Client: The site I want to bind on shikimate kinase from Bacillales mixes hydrophobic side chains with arginines and glutamates. How does a nanobody cover the greasy parts while accommodating both kinds of charge?

The target is: MLDKPIVLIGFMGTGKSTVCRLLAERLGWSWKDTDEEIERREGRSIPDIFAESGEPAFRAIETQVLADLLDTPKIVLATGGGAVLAEANRQAMLEKGYVVALKAEREQIVSRVRNDPNRPLLQGDVEGNVARLLAARQNAYDFAHLTVDTTRLSAEAVVERIAAARLEAAGNAP

The starting nanobody is: EVQLVESGGGLVQAGGSLRLSCVASGIDIGGLDMAWYRQPPGNERDWVATINFEFIAYADSVKGRFTVSRDNAKNTLYLQMNSLEPEDTATYYCWDYDNNIWGQGTLVTVSS

Modelled complex:
């Protein structure tokens, strides 16, 4: 339990990457972003994986990379927002890790997504598209062991809440 | 209940064009991870194109000839197919990744 991976899930724009790095620093652990690790192992961007090998190949790679990382003790993982949609991924996360969902209010997500130069959105109505995707995924992260609403919390406060909740869960683990 | 219904298939000569539609009900598809697949006669289902919140991707065999798009007002996913070749003959399906729901398919036959 104390060495189990901590797995951050949640919609884009909820602060997973920042919290991931700070939590790993707080614990003296390593950290990885699963999408970055996929790209590193494949030597290709995710859009190129889709184009060259297809969506089914990407989903298989995603599941395998996640499984490998979950076997790593003392690691904090930030995951892609869609990784949780595969049942095999959810089961692996729950079995091998401590799963923490980060949430934020829609307006904050829209602001962060709009201002992120590394997430070019498809053409059209950014606010509308974020609202639709968030609604479609409103319950996708509910399986987590812990949910933290980050809207009015600093990244440091989020980290401390996760650290405290994890220790409490370790005391109750079978 | 989520449903996807494809239409627009038919018989077309090589070099021709078709536009397929996938009308969704029970879910708003704007921004979702949606895809087109095709199943040639007697073969496995092959990935054709994906459109999601962040990017659009195409299989190499259709790149430059096919365009995926969506119309949120009509809750419809489109596949514009140009410069069709006999190898494009297949039943075309749309797919909603979030719900793992497939449409019934629409047949495209490209004659030489």
């Amino acid at each position: 339990m104390l060495d189990k991976p901590i797995v951050l899930i949640g919609f884009m724009g909820t602060g997973k990457s920042t919290v991931c790095r700070l939590l790993a620093e707080r614990l003296g652990w390593s950290w990885k972003d699963t999408d970055e690790e996929i790209e590193r192992r494949e030597g290709r961007s995710i859009p190129d994986i889709f184009a060259e090998s297809g969506e089914p190949a990407f989903r298989a790679i995603e599941t395998q990379v996640l499984a490998d990382l979950l076997d790593t003790p003392k690691i904090v993982l930030a995951t892609g927002g869609g990784a949780v949609l595969a049942e095999a991924n959810r089961q692996a996360m729950l079995e091998k890790g401590y799963v923490v969902a980060l949430k934020a209010e829609r307006e904050q997500i829209v602001s962060r997504v709009r201002n992120d130069p590394n997430r070019p959105l498809l053409q059209g109505d950014v606010e509308g598209n974020v609202a639709r995707l968030l609604a479609a995924r409103q319950n996708a992260y509910d399986f987590a062991h812990l949910t933290v609403d980050t809207t009015r919390l600093s990244a440091e406060a989020v980290v401390e809440r996760i650290a405290a909740a994890r220790l409490e869960a370790a005391g109750n683990a079978p | 209940e989520v449903q996807l219904v494809e239409s627009g298939g038919g018989l077309v000569q090589a070099g021709g064009s078709l536009r397929l539609s996938c009308v969704a009900s029970g879910i708003d598809i704007g921004g979702l991870d949606m895809a087109w697949y095709r199943q040639p006669p007697g073969n496995e289902r092959d990935w054709v194109a994906t459109i999601n919140f962040e990017f659009i991707a195409y299989a190499d065999s259709v790149k430059g000839r096919f365009t995926v798009s969506r119309d949120n007002a009509k809750n419809t996913l489109y596949l514009q197919m140009n410069s069709l070749e006999p190898e494009d003959t297949a039943t075309y399906y749309c797919w909603d990744y979030d719900n793992n729901i497939w449409g019934q398919g629409t047949l495209v036959t490209v004659s030489s």

Consultant: We can compare each design with the baseline, meaning the best design so far. Every structure and binding verdict here is computed, not measured. Numbering runs sequentially along each chain and follows no antibody scheme.

Client: In the binder's CDR1, D28 forms a salt bridge with target R132, and L32 rests on target L133. What happens with D28T and L32A?

Consultant: Predicted affinity is lower, and no reliable pose emerges. Threonine gives up the charge and alanine most of the hydrophobic reach, so either loss could be responsible.

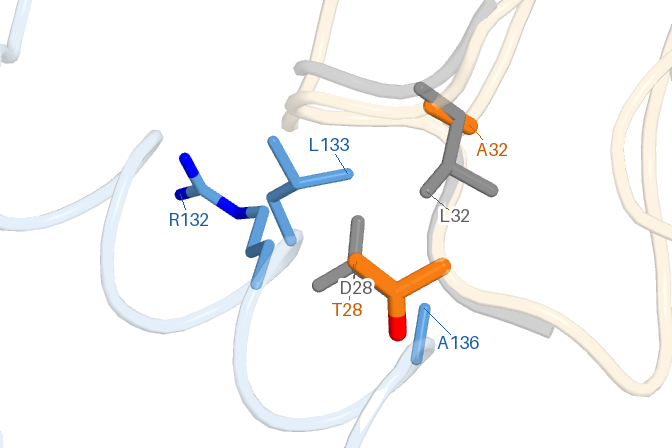
Binder D28T and L32A are overlaid on the earlier pose, with old side chains gray, new ones orange, and target R132, L133 and A136 blue. Throughout, dashed lines are the polar contacts of just the one model drawn; the discussion ignores those that don't recur across predictions.

Client: Binder Y97, in CDR3, lies against target R59 and L85 and hydrogen-bonds to the backbone of target G82. What about Y97G?

Consultant: That mutation is predicted to be deleterious. The binder's placement is uncertain, but glycine has no side chain to supply those contacts and may also loosen the loop.

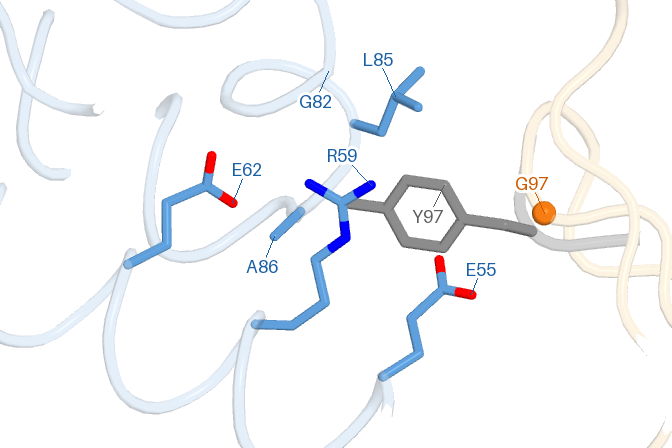
Binder Y97G is shown near target E55, R59, G82 and L85.

Client: Suppose the binder's leucine against target L133 becomes aspartate, L32D?

Consultant: This is expected to be a weaker binder, with no dependable pose. Aspartate probably makes a poor partner for leucine, despite the arginines nearby.

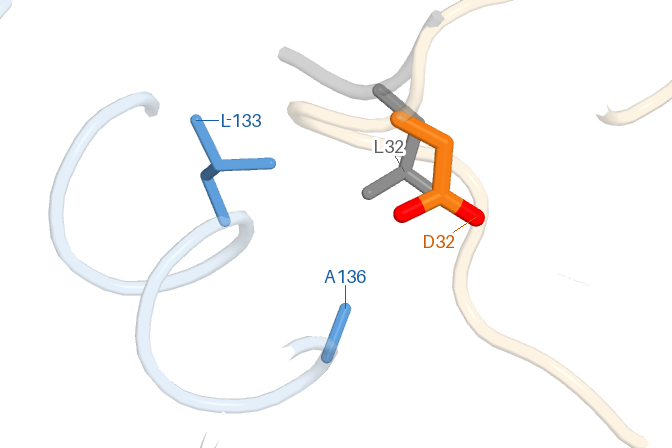
Binder L32D is overlaid on the earlier pose beside target L133 and A136.

Client: How about G30H with F55A? Binder G30, in CDR1, grazes target N129, R132 and L133, while binder F55, in CDR2, nestles against target I46, P47 and F50.

Consultant: The pair is computed to be unfavorable, and its contacts cannot be assigned. Stripping the ring from that hydrophobic patch is a plausible cost, though histidine could also crowd CDR1.

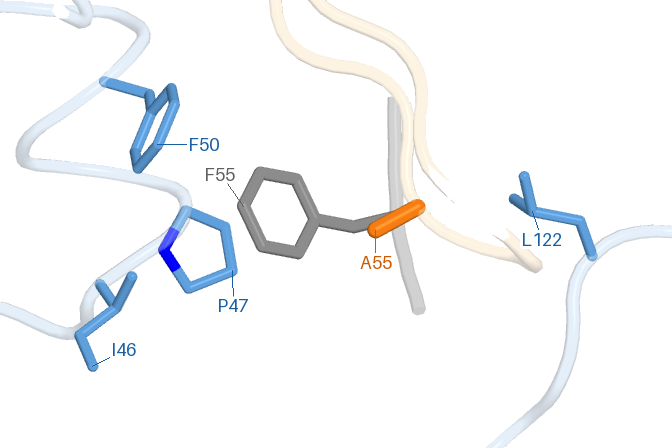
Binder F55A is overlaid on the earlier pose near target I46, P47 and F50.

Client: Back in CDR3, what do Y97R and D98E do? The tyrosine contacts target R59, G82 and L85, and the aspartate pairs with target R137.

Consultant: Predicted affinity increases greatly, and this design becomes the baseline. Binder R97 preserves the tyrosine's packing and hydrogen bond, although it sits near the positive charges of target R59 and R137. Binder E98 keeps the salt bridge and adds contact with target L133 and A136.

Elsewhere, the backbone of binder G30 hydrogen-bonds to target R132. Binder F53 leaves target V113, N129 and V130, gaining contact with R119 and a backbone hydrogen bond with L121. Long, flexible side chains may let the interface settle more closely, but neither mutation can be credited alone.

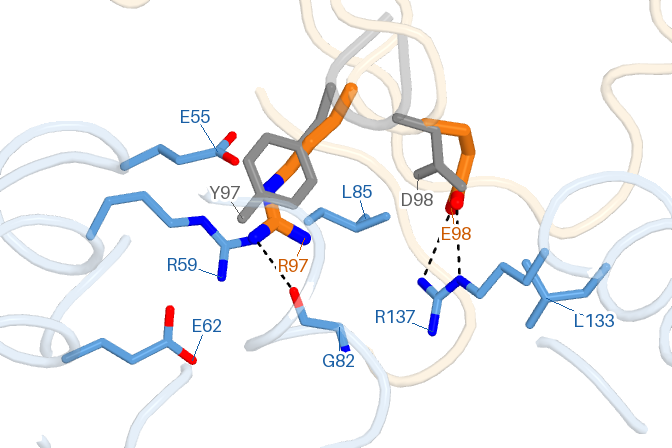
Binder Y97R and D98E are shown with target R59, G82, L85, L133 and R137.

Client: On that baseline, what about I51Y and F55S in CDR2? Binder I51 has no consistent target contact, and binder F55 covers target I46, P47 and F50.

Consultant: Predicted affinity is far lower, and the model finds no convincing pose. A small, polar serine probably leaves the patch uncovered, while tyrosine might disturb the nanobody's own packing.

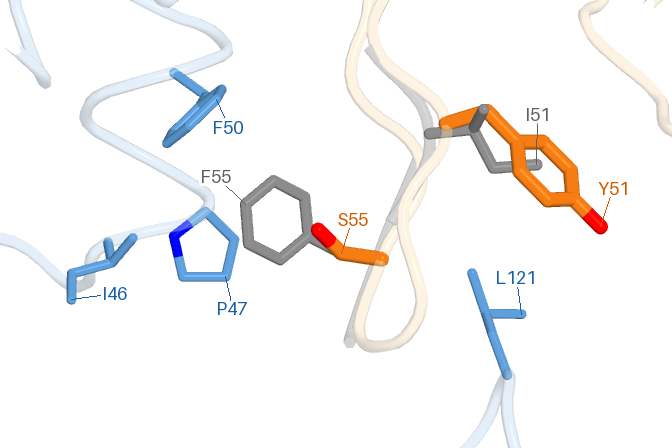
Binder F55S and I51Y are overlaid on the earlier pose near target I46, P47, F50 and L121.

Client: Binder F53, in CDR2, now touches target M12, R119, L122 and L133, with that backbone bond to L121. How does F53I fare?

Consultant: It is computed to be unfavorable. Isoleucine contacts target L122, N129, V130 and L133, but loses M12, R119 and the backbone bond. Binder E54 gains a salt bridge with target R119, while binder D28 loses its bridge and binder I56 comes away from target L121. In this setting, the branched side chain seems to seat the loop less well.

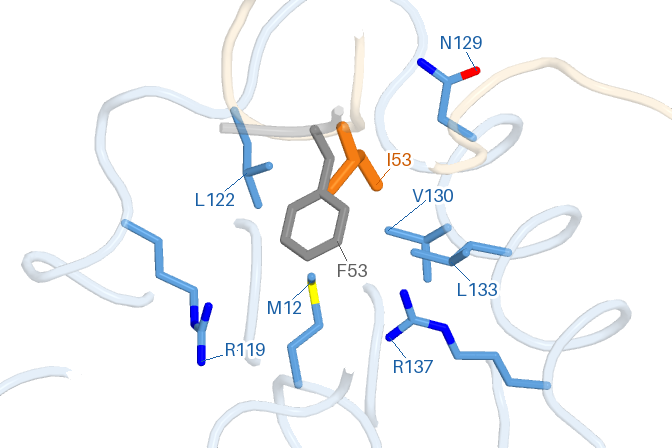
Binder F53I is shown among target M12, R119, L122, N129, V130 and L133.

Client: And G30W with G31L in CDR1? Binder G30 bonds through its backbone to target R132, and binder G31 only brushes target N129 and L133.

Consultant: The design is expected to be a much weaker binder. Tryptophan meets target R132 and leucine meets target N129, but the pose shifts. Binder L32 loses target L133, and binder F53 loses target R119 and its bond to L121. The added bulk probably displaces more useful contacts than it creates.

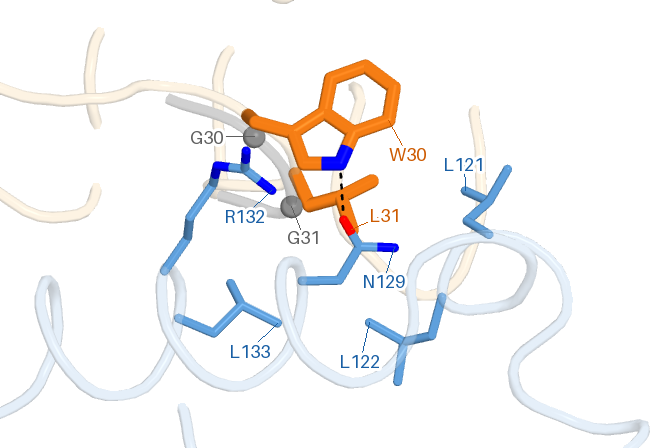
Binder G30W and G31L are shown near target N129, R132 and L133.

Client: Binder T50, in CDR2, sits against target F50 and hydrogen-bonds to target E55. What does T50N do?

Consultant: Predicted affinity decreases. The nanobody adopts a different pose, with the asparagine hydrogen-bonding to target S17, T18 and R21. Those bonds belong to another arrangement, which suggests that asparagine fits the original site less well than compact threonine.

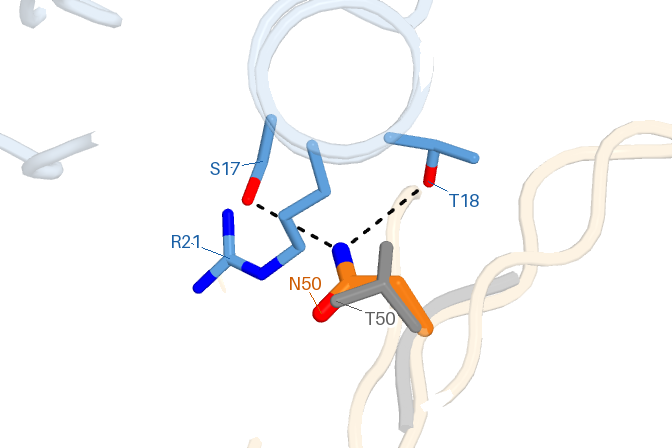
Binder T50N is shown near target S17, T18 and R21, with the old binder overlaid on the new pose.

Client: What about Y58I? That CDR2 tyrosine makes only glancing contact with target A51.

Consultant: The mutation is predicted to be beneficial and joins the baseline. Isoleucine has equally little contact with target A51, so the contacts do not explain the gain.

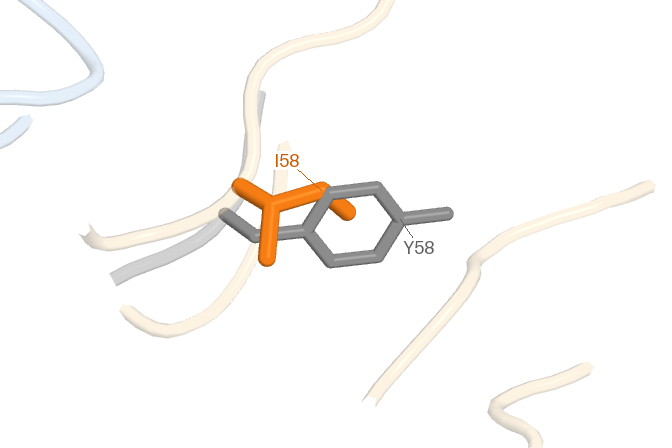
Binder Y58I is shown with no target residue close enough to draw.

Client: Next, consider F53Y with E98P. Binder F53 contacts target M12, R119, L122 and L133, while binder E98 lies along target L133 and A136 and pairs with R137.

Consultant: Together they are predicted to be neutral, so the baseline stays. Tyrosine keeps the ring's contacts except target R119. Proline loses the salt bridge and merely skims target L85 and A136, and binder L32 loses contact with target A136. Either that bridge is dispensable or the mutations offset each other.

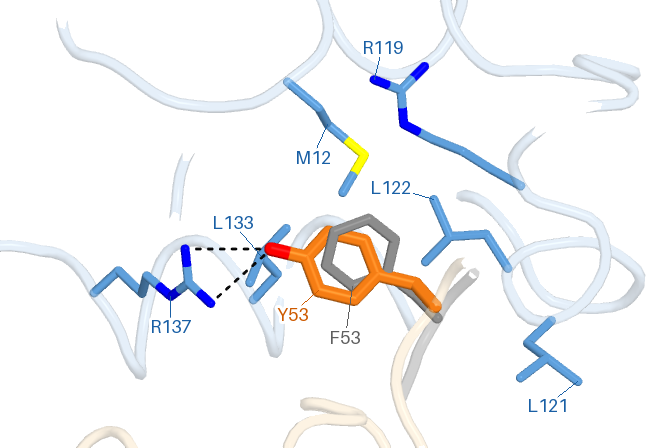
Binder F53Y is shown with target M12, R119, L122 and L133.

Client: What happens with D28K and F55Y? Binder D28 pairs with target R132, and binder F55 still covers target I46, P47 and F50.

Consultant: Predicted affinity decreases sharply, with no trustworthy pose. Lysine could repel the arginine, and tyrosine brings a hydroxyl to a hydrophobic patch. This design cannot separate those effects.

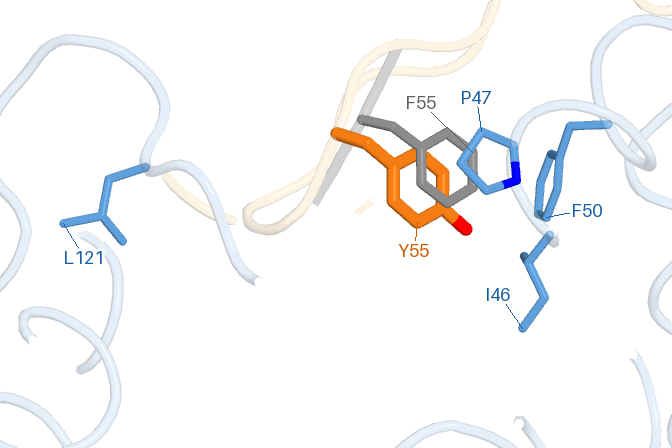
Binder F55Y is shown near target I46, P47, F50 and L121.

Client: Then what about F55Y alone, at that same patch?

Consultant: It is predicted to be strongly deleterious. Tyrosine retains target P47 but loses I46 and F50, while binder F53 picks up target V113, N129 and V130. The hydroxyl probably lacks room or is costly to bury. This could account for the previous result, so the effect of D28K remains unknown.

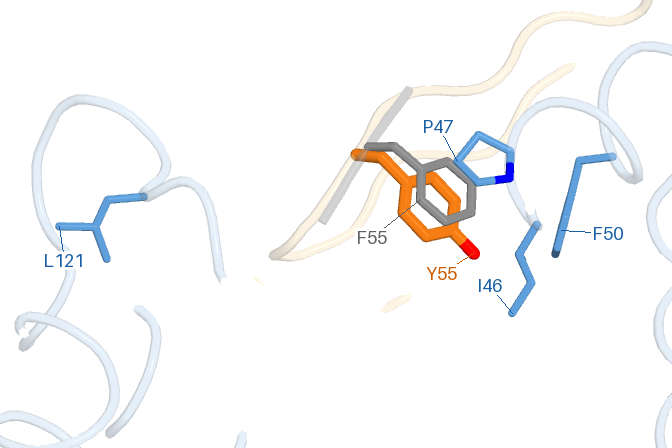
Binder F55Y is shown beside target I46, P47, F50 and L121.

Client: How does D33E combine with F53I? Binder D33, in CDR1, now scarcely reaches target R59, and binder F53 contacts target M12, R119, L122 and L133.

Consultant: Predicted affinity is higher, and both mutations enter the baseline. Binder E33 forms a salt bridge with target R59, despite the nearby negative charge of target E55. Binder I53 fits against target M12, R119 and L122, with backbone hydrogen bonds to L121 and L122. Target E55 gains a hydrogen bond from binder Y37 and contact with binder W95, but loses its bond to binder T50. Binder L32 and W47 lose target A136 and P56, respectively.

Since F53I alone is unfavorable on an earlier baseline, its effect may depend on context. Glutamate's longer reach could drive the gain, but Y58I is also present now.

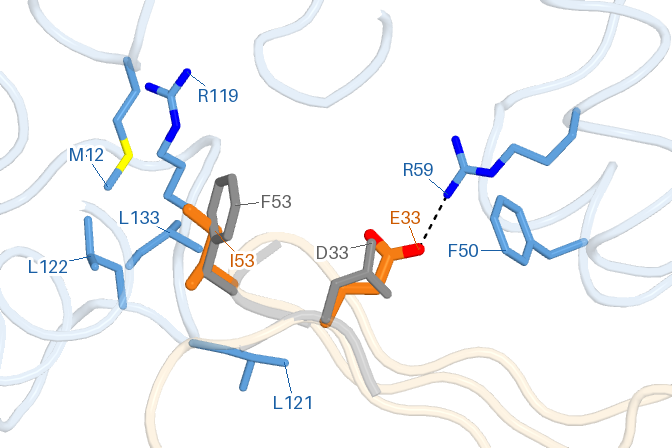
Binder F53I and D33E are shown with target M12, R59, R119, L121 and L122.

Client: And D28E with I51T? Binder D28 now rests on target R132 without a salt bridge, and binder I51 just grazes target L121.

Consultant: This is expected to be a weaker binder. Glutamate still touches target R132, and threonine has no steady contact. Binder L32 gains target R132 and A136, and binder W47 regains target P56. However, binder I53 loses its packing against target R119 and L122 and its bond to L121. Threonine may unsettle its neighbor, though the mutations are not separated.

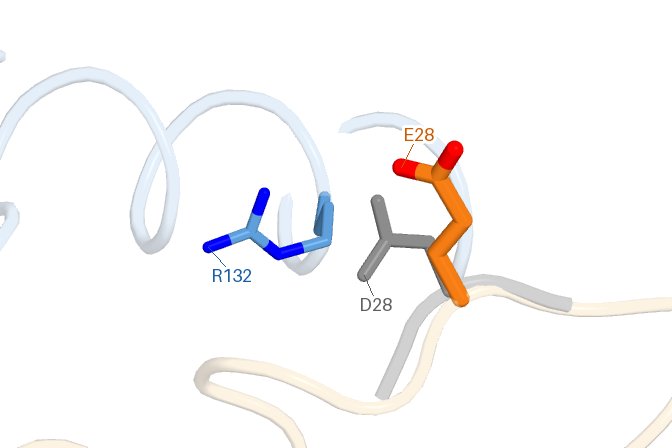
Binder D28E is shown beside target R132.

Client: Which design comes out best overall?

Consultant: The one carrying D33E, F53I, Y58I, Y97R and D98E. Its predicted affinity is far higher than the starting nanobody's, and its interface is modeled with confidence.

Its sequence is: EVQLVESGGGLVQAGGSLRLSCVASGIDIGGLEMAWYRQPPGNERDWVATINIEFIAIADSVKGRFTVSRDNAKNTLYLQMNSLEPEDTATYYCWDRENNIWGQGTLVTVSS

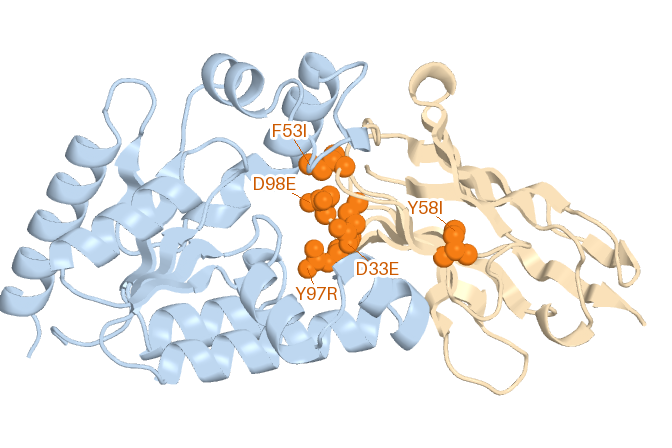
The whole final complex shows the target in pale blue and the binder in pale orange, with side chains that differ from the start as orange spheres.

Client: So what does this target want from a binder?

Consultant: The predictions favor hydrophobic contacts surrounded by long charged side chains. The clearest preference is for binder F55 against target I46, P47 and F50, with binder W47, T50 and A57 also covering that target phenylalanine. Binder L32 suits target L133. Binder I53 lies along target L121 and L122, but is favored only in the design that also has E33 and I58, the latter helping for no evident reason.

Among the charges, binder E33 pairs with target R59, and binder R97 pairs with target E55 while reaching G82 and L85. Binder E98 pairs with target R137, though that bridge may be optional.

The predictions argue against a hydroxyl on binder F55, aspartate at binder position 32, asparagine at 50, glycine at 97, and bulky residues at 30 and 31 together.